# A nanobody against a bacterial clan AA aspartic protease

The starting design is a nanobody modelled with all three CDR loops against the strands and neighbouring surface of a bacterial clan AA aspartic protease.

Target sequence: MITGTVNPDREATISLPLRGPDEREQEIEAVIDTGFNGFLTLPPAVIMALDLAFIGRGRAILANGSEDLFDIHEATVDWGDQTLSVEAEAADADPLVGTALLYGHDLRIHMVDGGVVTIARLTA

Starting design: DVQLQESGGGSVQAGGSLTLSCTASGLVYRIQRIGWYRQAPGKERELIATIGFTDAFYYKDSVQGRFIITRDNTGDNTKSTVTLQMNRLKPEDTAVYYCNTKMMFPSGETWGQGTRVTVSS

Structure prediction before any mutation:
């Protein structure tokens, strides 16, 4: 089970341990974003600090119909009791956890200042 | 858990085209990425293309512009099919091609049996 808190900006946050090659490690605070259908976004500074490997590009369709490409890196995360290798989208903003990571989990948020966030694996 | 079915290999003349297919079945929600590797005789297995959960893509330089990886997620939540369209094939593309999946919950990897592609000059 993963636990977190609601911050003063009314965002549900969790601490997420990240690993890169050569035993590089960093713990980040990530915002839970159910409107984001990917796994994880990370700022370029974190990607560089952890030396995360480039693994591909994503495509966004802009309002004018043109495409914008963004880099995707491989991040190793501790997700509850599991270590996962996931796609991390490079974005110059606070880290986000998306529904691709939340899938198969029960997300509970007590939406008050300092409220508890819990993420538990659904079992049949 | 996740099972892979490959198809589409065979023999073709240089300049021709082939389409490889990989269908993943079972607990497909666990799949993060599906990719194609190839192994030529006497060479190490090499990654040539991947497609991720949100259609993130990668191509090795030697196939960029000639190979196209796509995902078909129509209709059936129990299957995920990925195709590799191989155009303008060269003799150096001759290899056994393997479908591979990277999975999560928990992390893991599954390989197909391989399909042989022969490109004659």
């Amino acid at each position: 089970m993963i636990t977190g808190t609601v911050n003063p900006d009314r965002e549900a946050t969790i601490s997420l341990p990240l690993r890169g090659p050569d035993e590089r490690e960093q713990e980040i605070e990530a915002v839970i974003d159910t409107g984001f259908n990917g796994f994880l976004t990370l700022p370029p500074a974190v990607i560089m600090a952890l030396d995360l490997a480039f693994i591909g590009r994503g495509r966004a369709i802009l309002a004018n119909g043109s495409e914008d490409l963004f880099d995707i890196h491989e991040a190793t995360v501790d997700w509850g009791d599991q270590t996962l290798s996931v796609e991390a989208e490079a974005a110059d903003a606070d880290p986000l956890v998306g529904t691709a990571l939340l899938y198969g989990h029960d997300l509970r948020i007590h939406m008050v200042d300092g409220g508890v966030v819990t993420i538990a694996r659904l079992t049949a | 858990d996740v099972q892979l079915q490959e198809s589409g290999g065979g023999s073709v003349q240089a300049g021709g085209s082939l389409t490889l297919s990989c269908t993943a079945s079972g607990l497909v929600y666990r799949i993060q990425r599906i990719g194609w590797y190839r192994q030529a005789p006497g060479k190490e297995r090499e990654l040539i293309a991947t497609i991720g959960f949100t259609d993130a893509f990668y191509y090795k330089d030697s196939v960029q512009g000639r190979f196209i990886i796509t995902r078909d997620n129509t209709g059936d939540n129990t299957k995920s099919t990925v195709t590799l369209q191989m155009n303008r094939l060269k003799p150096e593309d001759t290899a056994v091609y393997y479908c591979n999946t990277k999975m999560m919950f928990p992390s893991g990897e599954t390989w197909g049996q391989g399909t042989r592609v022969t490109v004659s000059s």

Residues are numbered sequentially along each chain, not by an antibody scheme. Binder Q32 (CDR1), F53 (CDR2) and M104 (CDR3) surround target F39. Binder F57 pairs its backbone with that of target R57, and binder R33 forms a salt bridge with target E74.

Every structure and effect here comes from predicting and rating the interface, not from measurement. Each mutant is made from the baseline, the best design so far, and its edits carry forward only if it does better.

## 1. F53D

Q: Is F53D harmful or helpful to the predicted complex?

A: Very harmful. Binder F53 rests against target F39 and A100, and with aspartate the nanobody cannot be placed reliably. A charge probably costs too much to bury against this nonpolar patch.

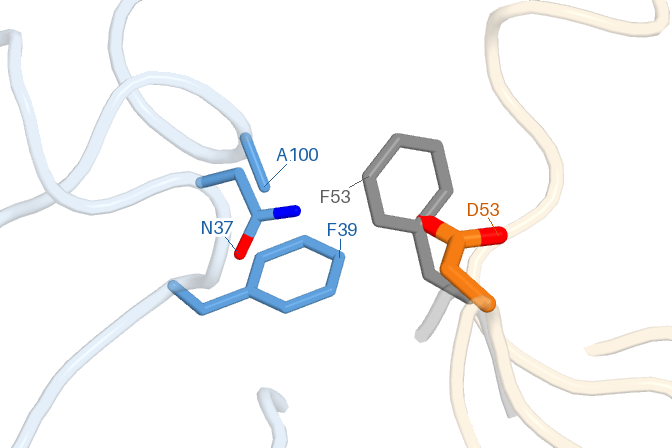
F53D, with the old side chain in gray, the new in orange, and target N37, F39 and A100 in blue. These views use one predicted model apiece and draw its polar contacts as dashes; the text goes by what most predictions agree on, which may be fewer bonds.

## 2. F57L+F105L+S107N

Q: Does F57L+F105L+S107N make the binder stick better?

A: No, predicted binding is worse. In the baseline, binder F57 lies against target R57, R59 and L69. In CDR3, F105 meets target L84, L101 and H105, while binder S107 hydrogen-bonds to the backbone of target T83. The smaller leucines may cover less surface, but the mutant's placement is uncertain and no single edit can be blamed.

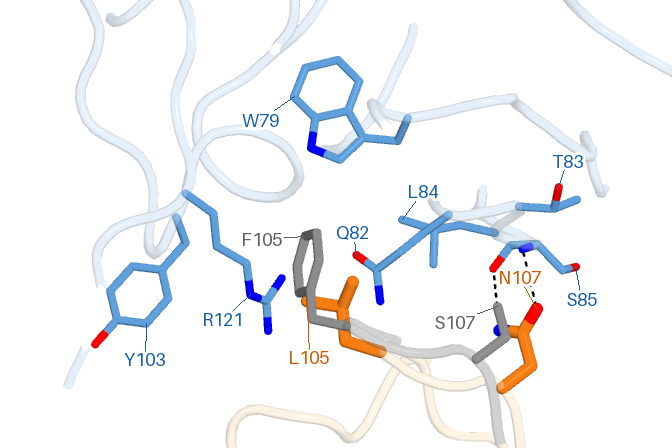
F105L and S107N near target Q82, T83, L84 and S85.

## 3. Q32L+F53L+F105E

Q: How would Q32L+F53L+F105E change engagement with the target?

A: It strengthens predicted engagement and becomes the baseline. Binder L32 gives up glutamine's hydrogen bonds to the target backbone and nestles against target F39, S85, V86 and E87. Binder L53 keeps target F39 but loses A100. Binder E105 leaves target L101 and H105, stays by L84 and hydrogen-bonds to Q82.

Binder M104 and S107 gain hydrogen bonds to target S85, while binder T54 and Y58 lose contact with target N37 and I55, respectively. Nonpolar packing and closer pairing with the target strand may explain the gain, which belongs to the edits jointly.

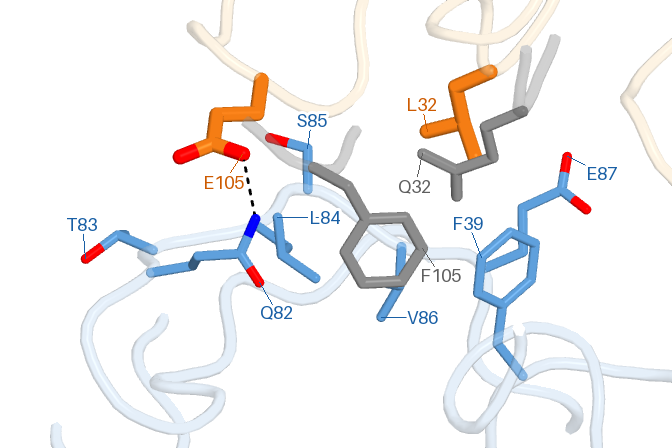
Q32L and F105E with target F39 and the stretch from Q82 to E87.

## 4. G52A

Q: Is binding better after G52A, or not?

A: It is predicted to be far worse. Either residue at this CDR2 position only grazes target E87. Binder R33 gains a salt bridge to that glutamate but loses its packing against target I55. The contacts hardly explain so large a drop; perhaps the loop needs glycine's backbone freedom.

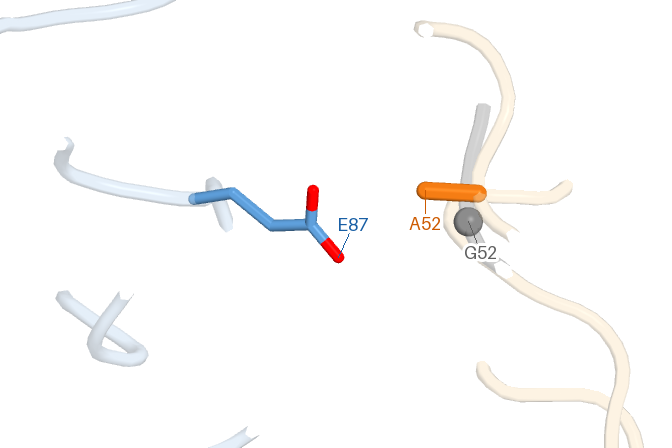
G52A beside target E87.

## 5. A56D

Q: Does A56D harm or help the modelled complex?

A: It harms it greatly. Binder A56, in CDR2, lightly brushes target R57, I72 and E87, and the mutant finds no dependable binding position. Aspartate may be too large here, and target E87 may repel it.

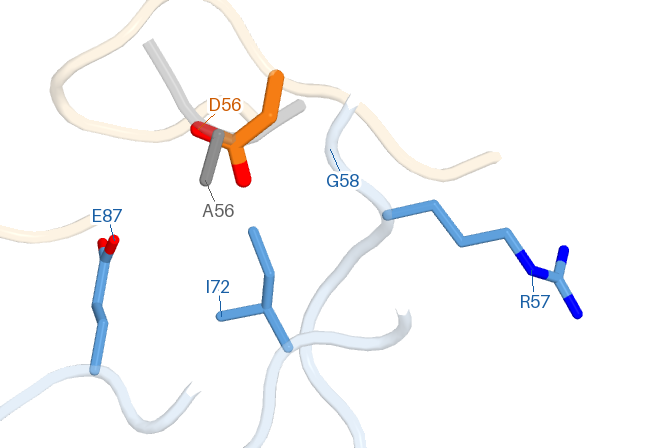
A56D among target R57, G58, I72 and E87.

## 6. L32F+T50M+M104N

Q: In your view, does L32F+T50M+M104N improve the binder's grip?

A: No, expected binding is much worse. Baseline L32 and M104 both touch target F39, while binder T50 in CDR2 skims target I55. Crowding from the larger side chains or a polar asparagine beside target F39 could be responsible, but there is no trustworthy structure and the edits are not separated.

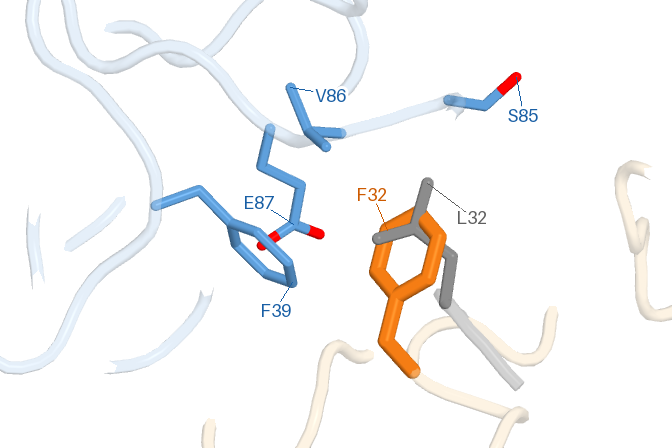
L32F with target F39, S85, V86 and E87.

## 7. A56H

Q: How does A56H alter engagement?

A: It sharply weakens predicted engagement. Histidine reaches further than alanine, touching target G58 and I72 and hydrogen-bonding to target E87 and E89. However, binder F57 loses its packing against target R57 and L69. The added bulk seems to win contacts at the expense of a more valuable neighbour.

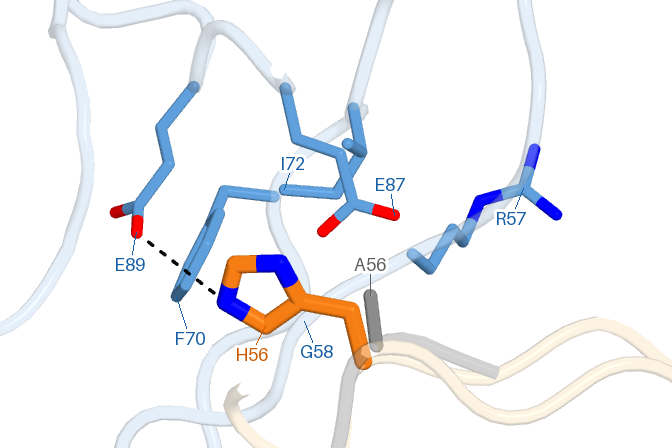
A56H with target R57, G58, I72, E87 and E89.

## 8. L32I+G52H+S107R

Q: After L32I+G52H+S107R, is binding better or not?

A: Predicted binding is far worse. In the baseline, L32 lies against target F39, binder G52 sits by target E87, and binder S107 hydrogen-bonds to target S85. The mutant's contacts cannot be read reliably. Given the G52A result, histidine there is a plausible culprit, though it is not tested alone.

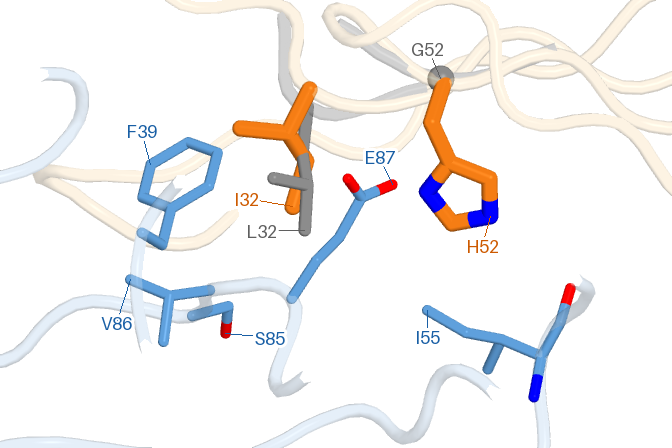
L32I and G52H near target F39, I55, V86 and E87.

## 9. A56G

Q: Is A56G harmful or helpful to the computed complex?

A: Helpful, and it joins the baseline. Binder G56 lightly touches target R57, G58 and I72 and no longer reaches E87, while binder F57 loses target L69. These contacts do not explain the gain. Since glycine beats alanine, aspartate and histidine, the position probably rewards minimal bulk or a flexible backbone.

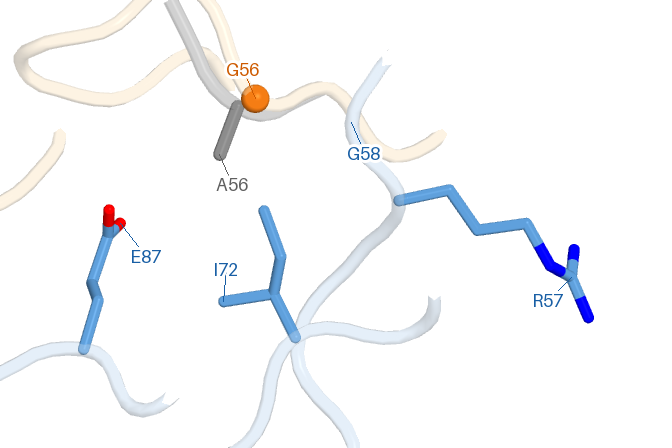
A56G among target R57, G58, I72 and E87.

## 10. M104L

Q: Would you expect M104L to make the binder stick better?

A: No, it makes predicted binding much worse. Leucine still touches target F39 and adds L84, but the backbone hydrogen bond to target S85 disappears. Binder L32 and S107 also lose that serine. Branched leucine may hold CDR3 off the strand where flexible methionine lets it settle.

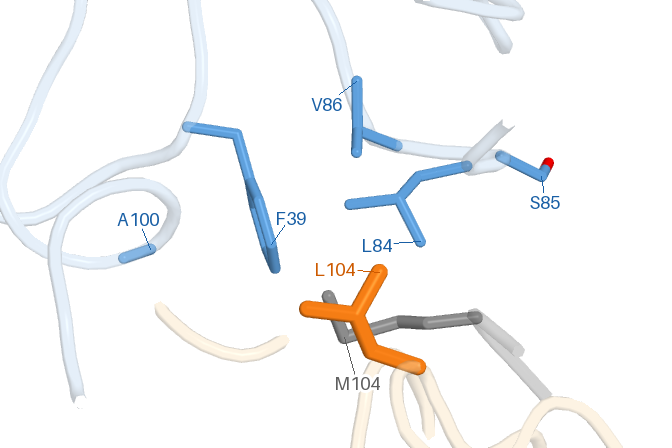
M104L with target F39, L84, S85 and V86.

## 11. P106A

Q: What does P106A do to engagement with the target?

A: It strengthens modelled engagement and enters the baseline. Proline at this CDR3 position has no lasting target contact, and alanine only just reaches target T83. Elsewhere, binder Y29, L53 and M104 gain contacts with target Y103, A100 and L84, respectively. Binder E105 and S107 lose their hydrogen bonds, and E105 loosens from target L84. Removing proline's constraint may let the loop reseat in favor of nonpolar packing.

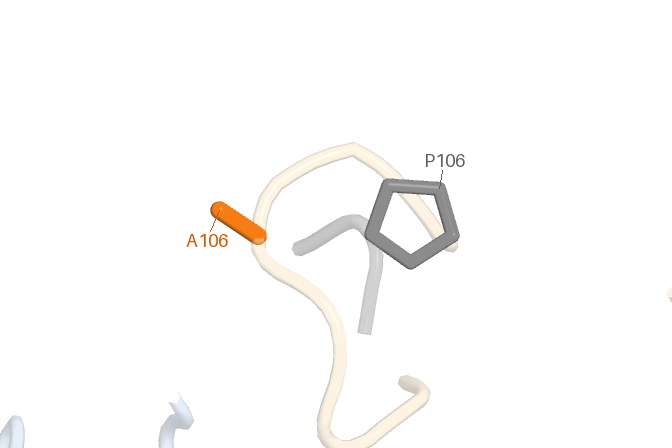
P106A on the binder, with no target residue near enough to draw.

## 12. E105V

Q: Is binding better with E105V, or not?

A: It is predicted to be worse. Binder E105 grazes target Q82 and L84, whereas valine keeps no regular contact. Binder Y58 gains target F54, but binder L53 and M104 lose target A100 and L84. Valine's branching near the backbone may shift CDR3 unfavorably.

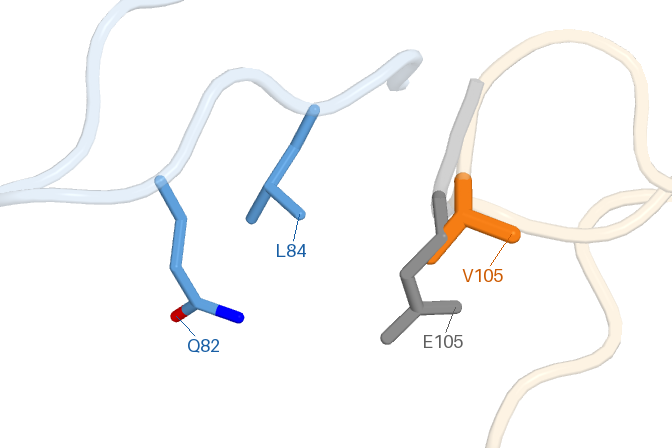
E105V near target Q82 and L84.

## 13. L32D

Q: Is L32D a help or a harm to the predicted complex?

A: A severe harm. Leucine's packing against target F39 and S85 through E87 is lost. Aspartate hydrogen-bonds to the backbone of target E87 but brings its negative charge close to target E74 and E87. Repulsion and lost packing likely outweigh that bond.

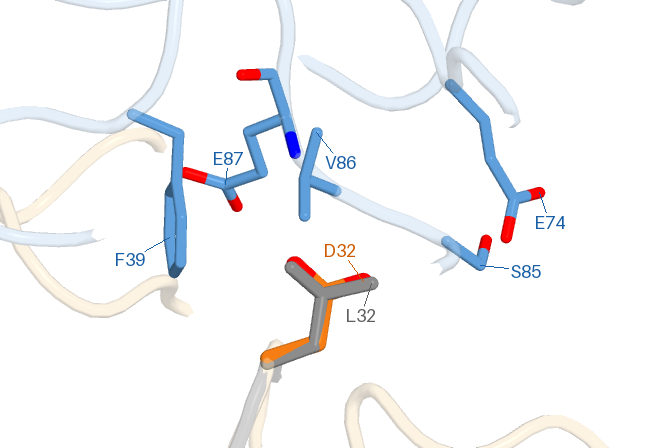
L32D with target F39, E74, V86 and E87.

## 14. L53V

Q: Does L53V make the binder hold the target better?

A: No, predicted binding stays roughly where it was, so the baseline keeps leucine. Valine retains target F39 and loses A100, while binder T54 gains a hydrogen bond to target E89. A smaller nonpolar side chain appears sufficient here.

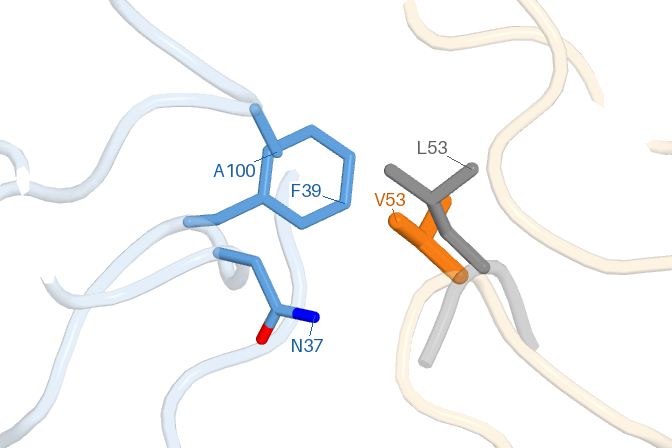
L53V with target N37, F39 and A100.

## 15. L32M+T54K+F57V

Q: How would L32M+T54K+F57V affect engagement?

A: It greatly weakens computed engagement. Binder M32 keeps target F39 and E87 but loses S85 and V86. In CDR2, K54 gives up target N37 for a glancing contact with E89, and binder L53 loses target A100. Binder V57 lacks phenylalanine's packing and backbone hydrogen bond with target R57. Loosening both strands probably matters, though each edit's share is unknown.

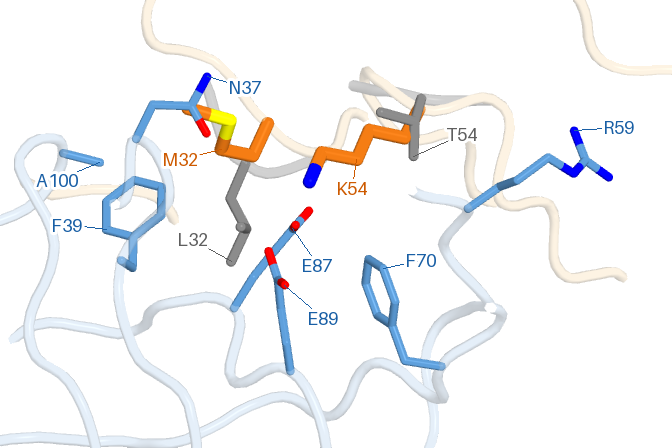
L32M and T54K with target N37, F39, E87 and E89.

## 16. G52H+Y58G+K102R

Q: Is binding improved by G52H+Y58G+K102R, or not?

A: It is expected to be far worse. Baseline G52 and Y58 in CDR2 only skim the target, at E87 and at F54 through G56, and binder K102 in CDR3 makes no persistent contact. The mutant has no clear docking position. Replacing binder G52 is again suspect, but losing the tyrosine ring could also contribute.

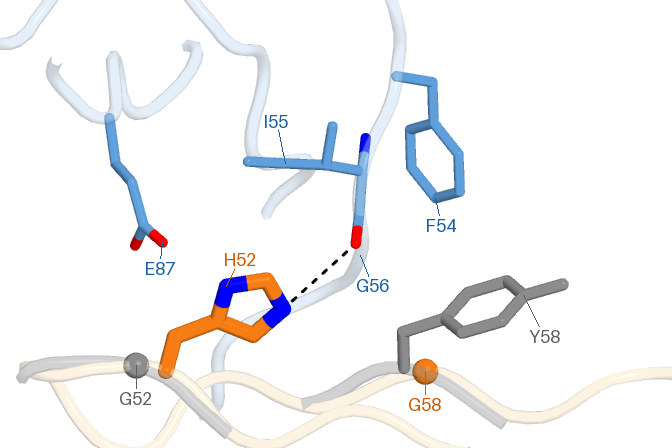
G52H and Y58G near target F54, I55, G56 and E87.

## 17. Y29K+R33S+G52A

Q: Is Y29K+R33S+G52A harmful or helpful to the modelled complex?

A: Very harmful. In the baseline's CDR1, Y29 leans on target Y103, while binder R33 holds target I55 and forms a salt bridge with target E87. No reliable arrangement emerges for the mutant. G52A is damaging alone in an earlier baseline, so the cost of the CDR1 edits remains unclear.

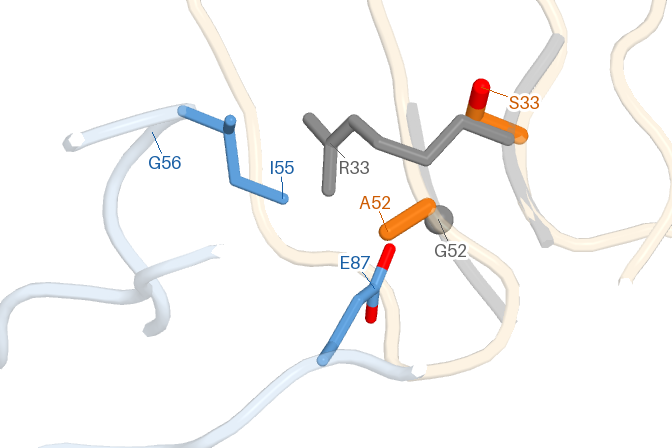
R33S and G52A with target I55, G56 and E87.

## What this target wants

The best design carries Q32L+F53L+A56G+F105E+P106A. It is predicted to bind far better than the start, with a confidently modelled interface.

Final design: DVQLQESGGGSVQAGGSLTLSCTASGLVYRILRIGWYRQAPGKERELIATIGLTDGFYYKDSVQGRFIITRDNTGDNTKSTVTLQMNRLKPEDTAVYYCNTKMMEASGETWGQGTRVTVSS

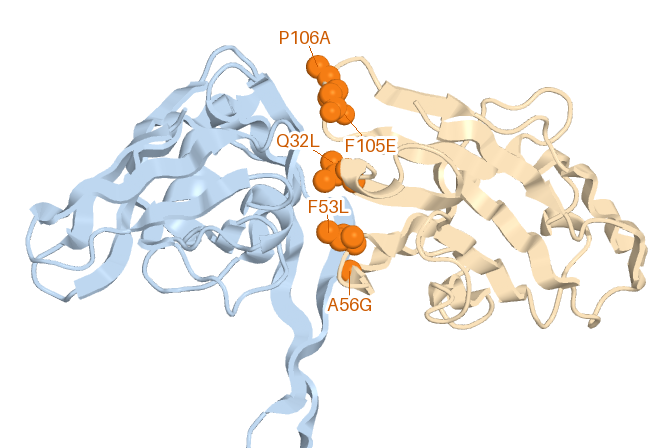
The final complex, with the target pale blue, the binder pale orange and side chains changed from the start as orange spheres.

The predictions favor nonpolar side chains around target F39: leucine at binder position 32, leucine or valine at 53, and methionine at 104, whose backbone pairs with target S85. Binder F57 holds the strand at target R57, and binder R33 links target I55 and E87. Binder Y29 and T54 add contacts with target Y103 and N37. None of these last four binder residues is edited alone, so their roles are less certain.

Positions with little contact matter too, probably through loop shape: the predictions favor glycine at binder 52 and 56, alanine over proline at 106, and glutamate over valine at 105. They disfavor aspartate at 32, 53 or 56, added bulk at 52 or 56, and leucine at 104.